Mutating an antibody Fv against a PilZ domain-containing protein

The target was a PilZ domain-containing protein from Sphingomonadales.

Target sequence: MPNSVFANLDHVMRSRDPSVEQRRAKRHLVDLVSHVTARGQTHGVRVINISALGLMCRSDESLLTGERITIWLPVVKDYAAEIRWAENGRVGMEFLTPVSPRLYDAMMALIPPRQTAW

Starting heavy chain (HC) and light chain (LC) variable domains, each numbered sequentially: VH: EVQLQQSGPELVQPGASVKISCKTSGYIFAFFSMHWVKQSHGKSLEWIGGISPRNGKTSYKQSFKDKATLTVDKSSSTAYMELNSLTSEDSAVYYCATLWLGYWGQGTLVTVSA VL: DILLTQSPAILSVSPGERVSFSCRASQSIDDNLHWFQQRINGSPRLLIEYTDILLSGIPSRFSGSGSGTDFTLTINSVESEDIADYYCQQSLQKPYTFGSGTKLEIK

Co-folded model of the target and the binder:
Amino acid sequence: MPNSVFANLDHVMRSRDPSVEQRRAKRHLVDLVSHVTARGQTHGVRVINISALGLMCRSDESLLTGERITIWLPVVKDYAAEIRWAENGRVGMEFLTPVSPRLYDAMMALIPPRQTAW
Amino acid sequence: EVQLQQSGPELVQPGASVKISCKTSGYIFAFFSMHWVKQSHGKSLEWIGGISPRNGKTSYKQSFKDKATLTVDKSSSTAYMELNSLTSEDSAVYYCATLWLGYWGQGTLVTVSA
Amino acid sequence: DILLTQSPAILSVSPGERVSFSCRASQSIDDNLHWFQQRINGSPRLLIEYTDILLSGIPSRFSGSGSGTDFTLTINSVESEDIADYYCQQSLQKPYTFGSGTKLEIK
Repeated sequence: MPNSVFANLDHVMRSRDPSVEQRRAKRHLVDLVSHVTARGQTHGVRVINISALGLMCRSDESLLTGERITIWLPVVKDYAAEIRWAENGRVGMEFLTPVSPRLYDAMMALIPPRQTAW
Repeated sequence: EVQLQQSGPELVQPGASVKISCKTSGYIFAFFSMHWVKQSHGKSLEWIGGISPRNGKTSYKQSFKDKATLTVDKSSSTAYMELNSLTSEDSAVYYCATLWLGYWGQGTLVTVSA
Repeated sequence: DILLTQSPAILSVSPGERVSFSCRASQSIDDNLHWFQQRINGSPRLLIEYTDILLSGIPSRFSGSGSGTDFTLTINSVESEDIADYYCQQSLQKPYTFGSGTKLEIK
């Protein structure tokens, strides 16, 4: 059965609770501008949160639930994912292969965290 | 650093047209839609429409469909809005914005003389 | 079109006070509600997206809450640099719409 952590991103933000995420995969709030390639076309996304299992981003382009795509991420580069939901400019995706702990740590070291004002 | 640099103020006569430019830098222009917003003096913001730089597809608020024309020039990373048949009710500050990224131009004042 | 009603039109507070801005939607917009700040002679600046997600670089004294039709922007300790107009905006459906704004004044 697919992990429902991304299905619980129904705009009520419950999946952002760190205690809930600790049983599955910890999510990190980030601000990463990147790109997705779908059906041979590349377009921009802004990644809002990420875990070893997947991510949520803003996208102007329509992506289809169930669609397999690649997203560019530091370290792992063009990484395969499947769209789990897409609604109102937000897209949730799950990686076809979870990012290994070593690679995830390396990737997160290069992704800017969401910052408060200085 | 993302910048959306708009063309300067316009003072025009009723019935004329004006074309406002929005030159972008600091991000990949084709990746995100450009939106245009009107702010009349002392009033709220009003969404005019948006355009995808990738394919030129537009969407408009119905009240602006015959007033505004949105275009892009990918080679110069510049978005344009043309307002036609201007009246005093079109006097406002007009912004270009990447709503999904949260960046806005500095605004272009259009004044239609009485 | 989805109407956003902001209240009050003006908030006057002293530095350090907690202030809350209200935005009510004419129909449920789930969490598709965003908050903007506009200082005098400035462009709008996105503060919070999707009800409660603070943008990078925005002070932690800003927060958002709500869902459905009732939304709140809160500044937990107002500073003089917060003097501005504050607008809500919905992105559930086009045409995107903005509230009429709330002006924050510092006494």

Every structure and outcome here reflects a computational prediction of the interface, and none was measured in a lab.

The first design, LC E49D + LC S56H, was predicted to bind much more weakly than its parent, the starting Fv. Framework residue LC E49 had formed salt bridges with target R46, R58 and R114, while LC S56 in CDR-L2 lay against target D31 and hydrogen-bonded to the backbone of target Q115. The mutant could not be placed reliably. Aspartate may be too short to reach the arginines, but either mutation could have been responsible.

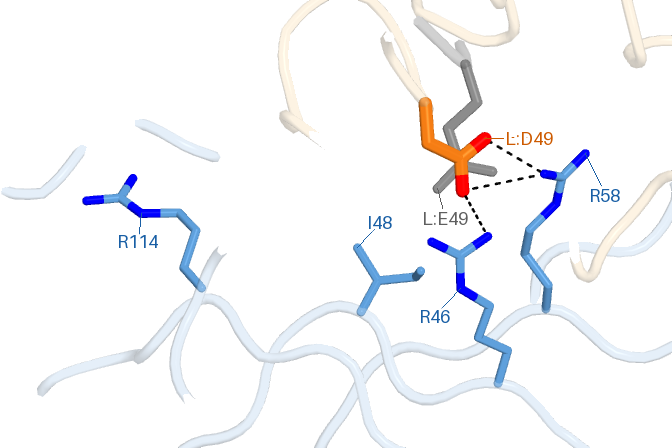
LC E49D is shown with the old side chain in gray, the new one in orange, and target R46, I48, R58 and R114 in blue. Throughout, dashed lines are the polar contacts of just the one model drawn; only those that persist from model to model count as bonds in the text.

LC Q93E was predicted to be neutral and was not kept. Neither glutamine nor glutamate at this CDR-L3 position made a lasting contact with the target, so the added charge probably had little to act on.

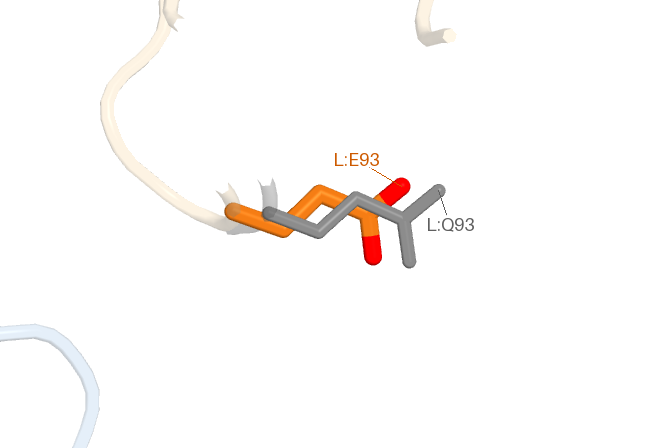
LC Q93E is shown with no target residue near enough to draw.

HC S52F + HC L101E was computed to be strongly unfavorable. In the parent, HC S52 in CDR-H2 grazed target E61, and HC L101 in CDR-H3 rested against target R46. Glutamate might seem a natural partner for arginine, but no dependable complex emerged. Lost nonpolar packing and crowding by the phenylalanine were both plausible causes.

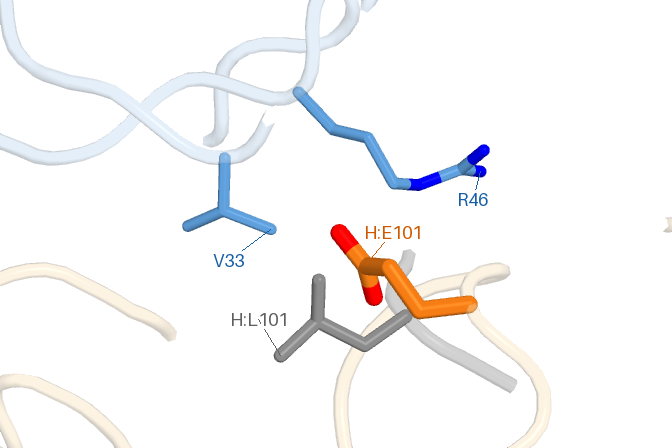
HC L101E is overlaid on the parent's pose beside target V33 and R46.

For LC D30W + LC L92F, predicted binding was essentially unchanged. Tryptophan removed a CDR-L1 negative charge near target E87 and only brushed target V12. In CDR-L3, LC F92 turned a marginal contact with target N88 into packing and a backbone hydrogen bond. These apparent gains brought no net benefit, and the parent stayed.

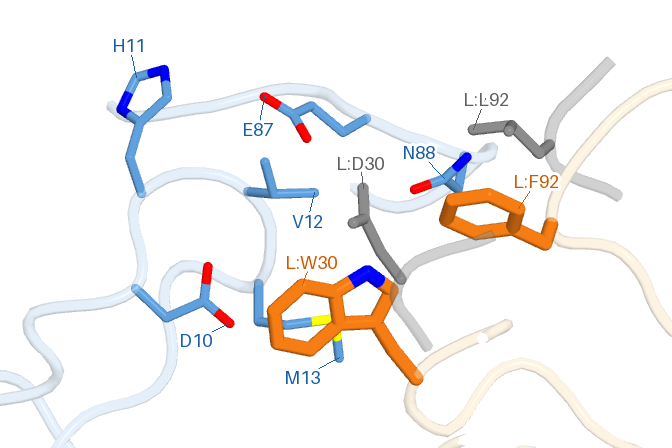
LC D30W + LC L92F is shown with target D10, H11, V12, M13, E87 and N88.

HC A30T + LC D30N was predicted to bind more tightly and became the parent. HC position 30, in CDR-H1, had no persistent target contact before or after. LC N30 had none either, but it removed the negative charge near target E87. Relief of repulsion may have helped, although the tryptophan design had removed the same charge without a gain, so the contacts did not fully explain the result.

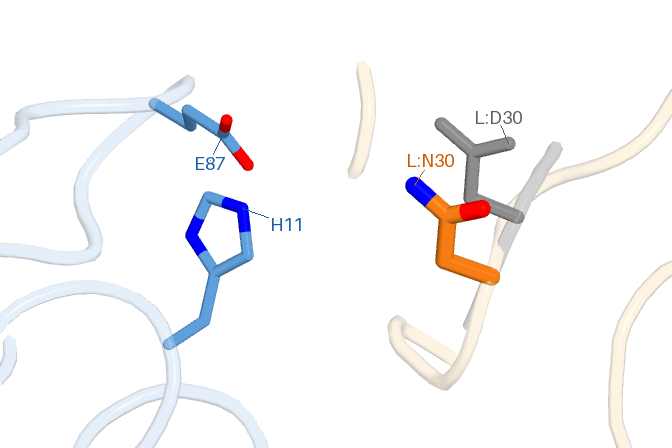
LC D30N is shown near target H11 and E87.

The combination HC F31H + HC W100Q + LC Y50I + LC I53V was predicted to be neutral. In CDR-H1, HC H31 kept most of phenylalanine's contacts but lost target H43. In CDR-H3, HC Q100 still lay against target R58 and D60 and now hydrogen-bonded to their backbones. In CDR-L2, LC I50 preserved packing with target I48, R58 and R90 but lost the hydrogen bond to R58, while LC V53 traded target L29 for I48. Gains and losses here and elsewhere may have balanced, and none of the mutations was kept.

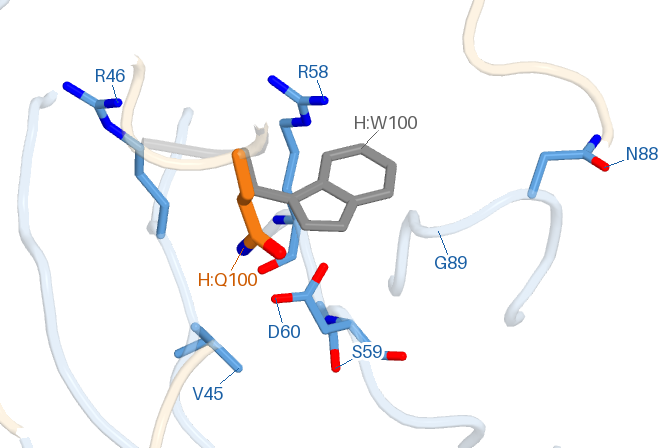
HC W100Q is shown among target V45, R46, R58, S59, D60, N88 and G89.

HC F31Y alone left predicted binding about the same, so the parent was retained. Tyrosine added a hydrogen bond to target H35 but gave up packing with target T42 and H43. Phenylalanine, histidine and tyrosine all preserved a backbone-to-backbone hydrogen bond with target G44, suggesting that several flat rings could serve here.

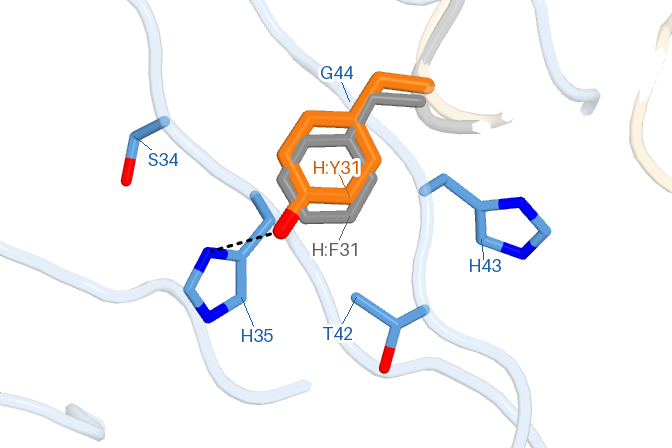
HC F31Y is shown with target S34, H35, T42, H43 and G44.

Next door, HC F32P was predicted to be highly deleterious. The phenylalanine had covered target V33, G44 and V45, and the mutant had no reliable binding orientation. Proline removes the aromatic ring and restricts the backbone, so it may have both uncovered this patch and distorted CDR-H1.

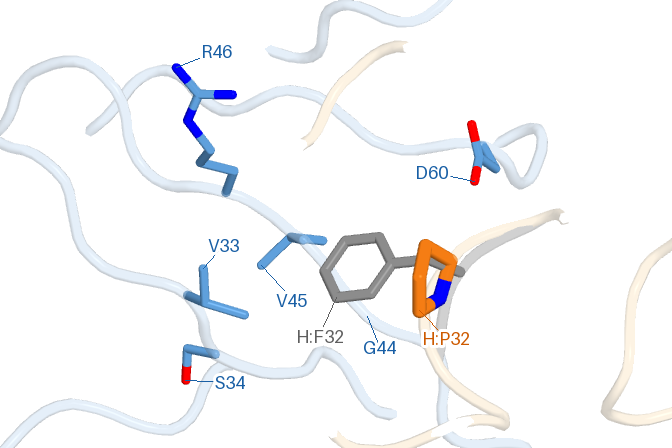
HC F32P is shown with target V33, S34, G44, V45, R46 and D60.

HC F32K + LC H34E was predicted to bind far more weakly, with no trustworthy complex to inspect. Lysine replaced the ring over target V33 and V45 with a flexible, charged chain, probably a poor match for valines. LC H34 had only skimmed target R58, but harm from the new glutamate could not be excluded.

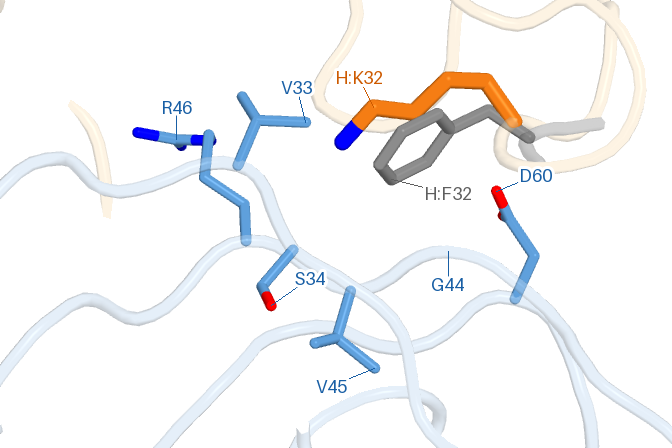
HC F32K is overlaid on the parent's pose near target V33, S34, G44, V45, R46 and D60.

HC F32Y + LC N32S was computed to be favorable and was carried forward. HC Y32 kept a ring against target G44 and added a hydrogen bond to the backbone of target S34. In CDR-L1, LC S32 lost asparagine's hydrogen bond to target R90. Among other shifts, HC S33 gained a hydrogen bond to target D60, HC W100 settled against target V45 and R46, and LC E49 lost its salt bridge to R46. Neither mutation could be credited alone.

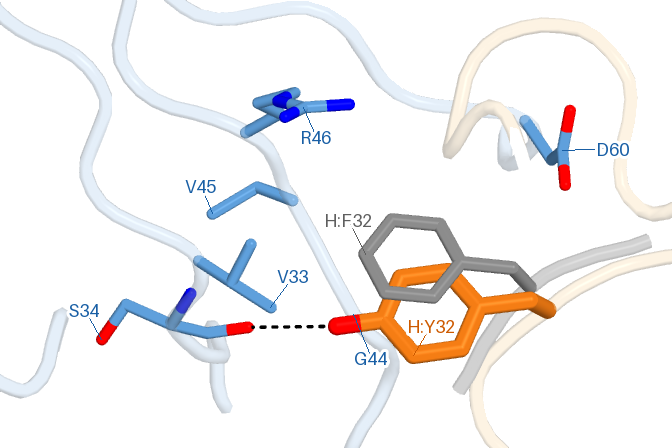
HC F32Y is shown beside target V33, S34, G44, V45, R46 and D60.

With LC E49Y + LC Y50Q, the Fv was predicted to bind much more weakly. LC E49 had paired with target R58 and R114, while LC Y50 lay across target I48, R58 and R90 and hydrogen-bonded to the backbone of target N88. No convincing arrangement was found for the mutant. Removing both a negative charge and the neighboring ring probably suited this arginine-rich surface poorly.

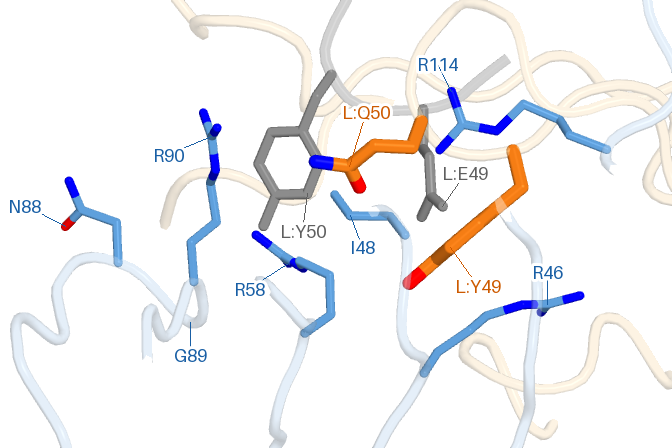
LC E49Y + LC Y50Q is shown with target R46, I48, R58, N88, G89, R90 and R114.

LC E49D + LC I53Y was computed to be strongly unfavorable, and the parent again stood. The mutant's placement was uncertain. Shortening the acid may have broken the salt bridges to target R58 and R114, or tyrosine may have been too bulky where LC I53 had fitted against target I48 and R114. Designs replacing LC E49 had consistently fared badly, though always with a second mutation.

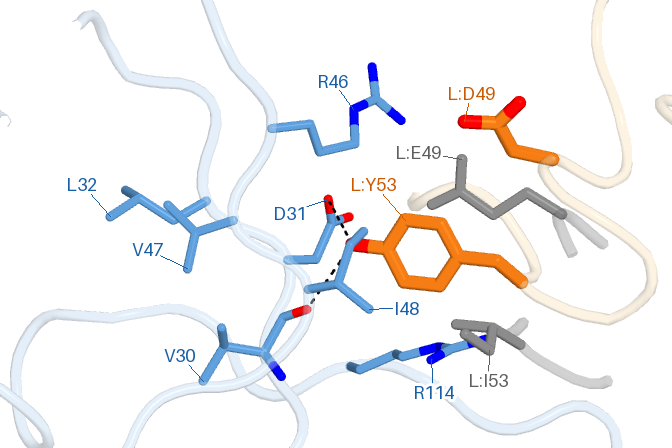
LC E49D + LC I53Y is shown with target V30, D31, L32, R46, V47, I48 and R114.

HC L99I was predicted to be beneficial and gave the new parent. Leucine at this CDR-H3 position had made no consistent contact, whereas isoleucine touched target V33 and formed a backbone hydrogen bond to target R46. Meanwhile, HC W100 and HC L101 lost their backbone hydrogen bonds to R46, and HC L101 lost contact with V33. Isoleucine branches closer to the backbone, which may have seated the loop better.

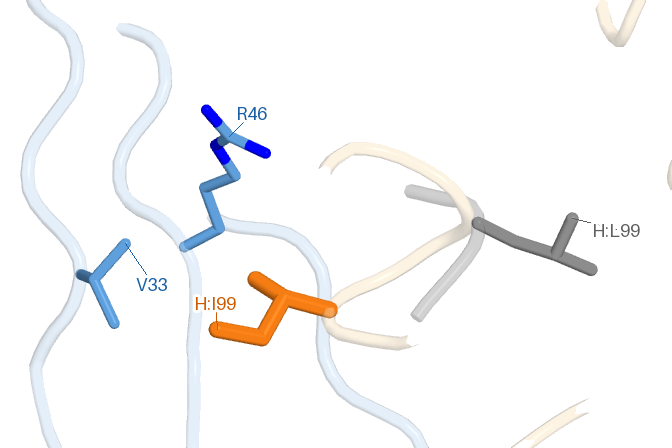
HC L99I is shown near target V33 and R46, with the previous binder overlaid on the new pose.

LC L55K + LC S56R was predicted to be severely deleterious and was dropped. In CDR-L2, LC L55 had sat at the fringe of target D31, R46 and R114, while LC S56 nestled against target D31 with backbone and side-chain hydrogen bonds. The mutant yielded no credible complex. Long, positive side chains may have disrupted that close fit or been repelled by the target arginines.

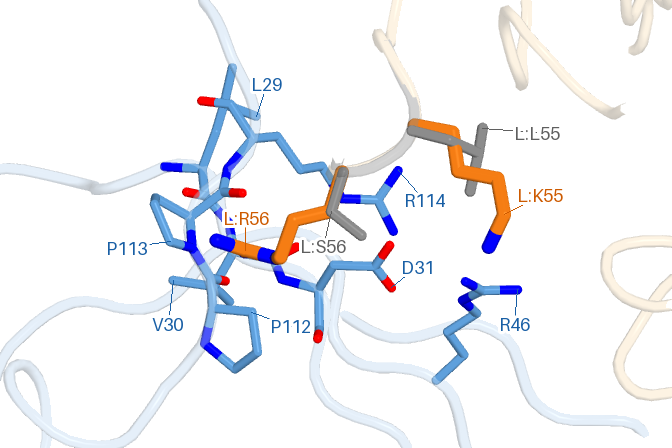
LC L55K + LC S56R is overlaid on the parent's pose near target residues including D31, R46 and R114.

HC Y32F + HC R54G + LC S32T + LC D52S was predicted to bind more tightly and was kept. The restored HC F32 exchanged the hydrogen bond to target S34 for packing with target V45, and LC T32 made fuller contact with target N88 than serine had. In CDR-H2, HC G54 lost arginine's hydrogen bond to the backbone of target T42, while LC position 52 in CDR-L2 had no stable contact in either form. Better packing may have contributed, but this design did not establish that phenylalanine was superior to tyrosine.

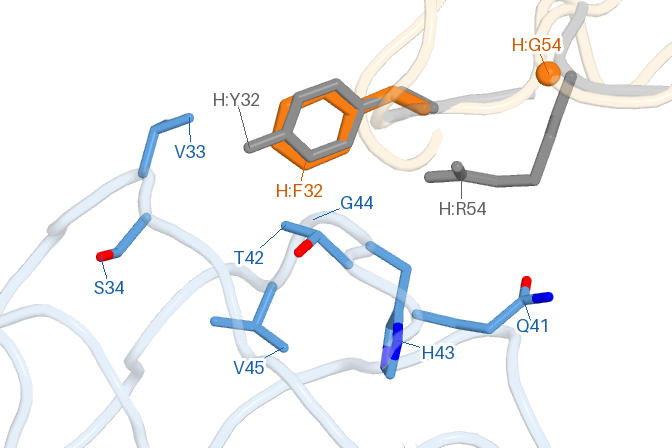
HC Y32F + HC R54G is shown with target V33, S34, Q41, T42, H43, G44 and V45.

That design was the best overall, predicted to bind far more tightly than the start, with a confidently modelled interface. It carried HC A30T + HC R54G + HC L99I + LC D30N + LC N32T + LC D52S.

Final sequences: VH: EVQLQQSGPELVQPGASVKISCKTSGYIFTFFSMHWVKQSHGKSLEWIGGISPGNGKTSYKQSFKDKATLTVDKSSSTAYMELNSLTSEDSAVYYCATIWLGYWGQGTLVTVSA VL: DILLTQSPAILSVSPGERVSFSCRASQSINDTLHWFQQRINGSPRLLIEYTSILLSGIPSRFSGSGSGTDFTLTINSVESEDIADYYCQQSLQKPYTFGSGTKLEIK

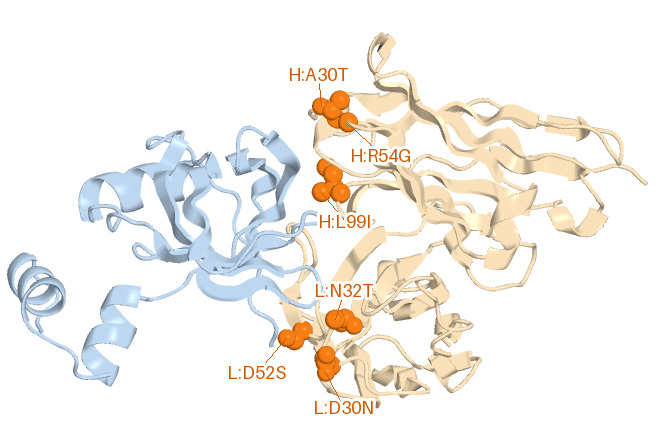
The final complex is shown with the target in pale blue, the binder in pale orange, and side chains that differ from the start as orange spheres.

On the heavy chain, the predictions favored rings at HC 31 and HC 32 over target V33, H35, G44 and V45, with phenylalanine or tyrosine at HC 32. Isoleucine at HC 99, against target V33 and R46, was the only gain traced to a single mutation. HC S33 and HC W100 supplied hydrogen bonds to target D60, although glutamine at HC 100 was tolerated in combination.

On the light chain, they favored acids facing the target's arginines, LC E49 with R58 and R114 and LC D31 with R90, and possibly an uncharged LC 30 near target E87. Nonpolar surface at LC 50 and LC 53 suited the region around target I48, while small polar residues at LC 32 and LC 56 fitted target N88 and D31, respectively. LC L54 and framework residues LC S60, R61, N76 and S77 also met the target's C-terminal tail, chiefly W118, but their preferences went untested.

The predictions argued most directly against proline at HC 32. On the less certain evidence of paired mutations, they also discouraged replacing LC E49, placing charge at HC 32 or HC 101, and putting large or positive side chains at LC 55 and LC 56.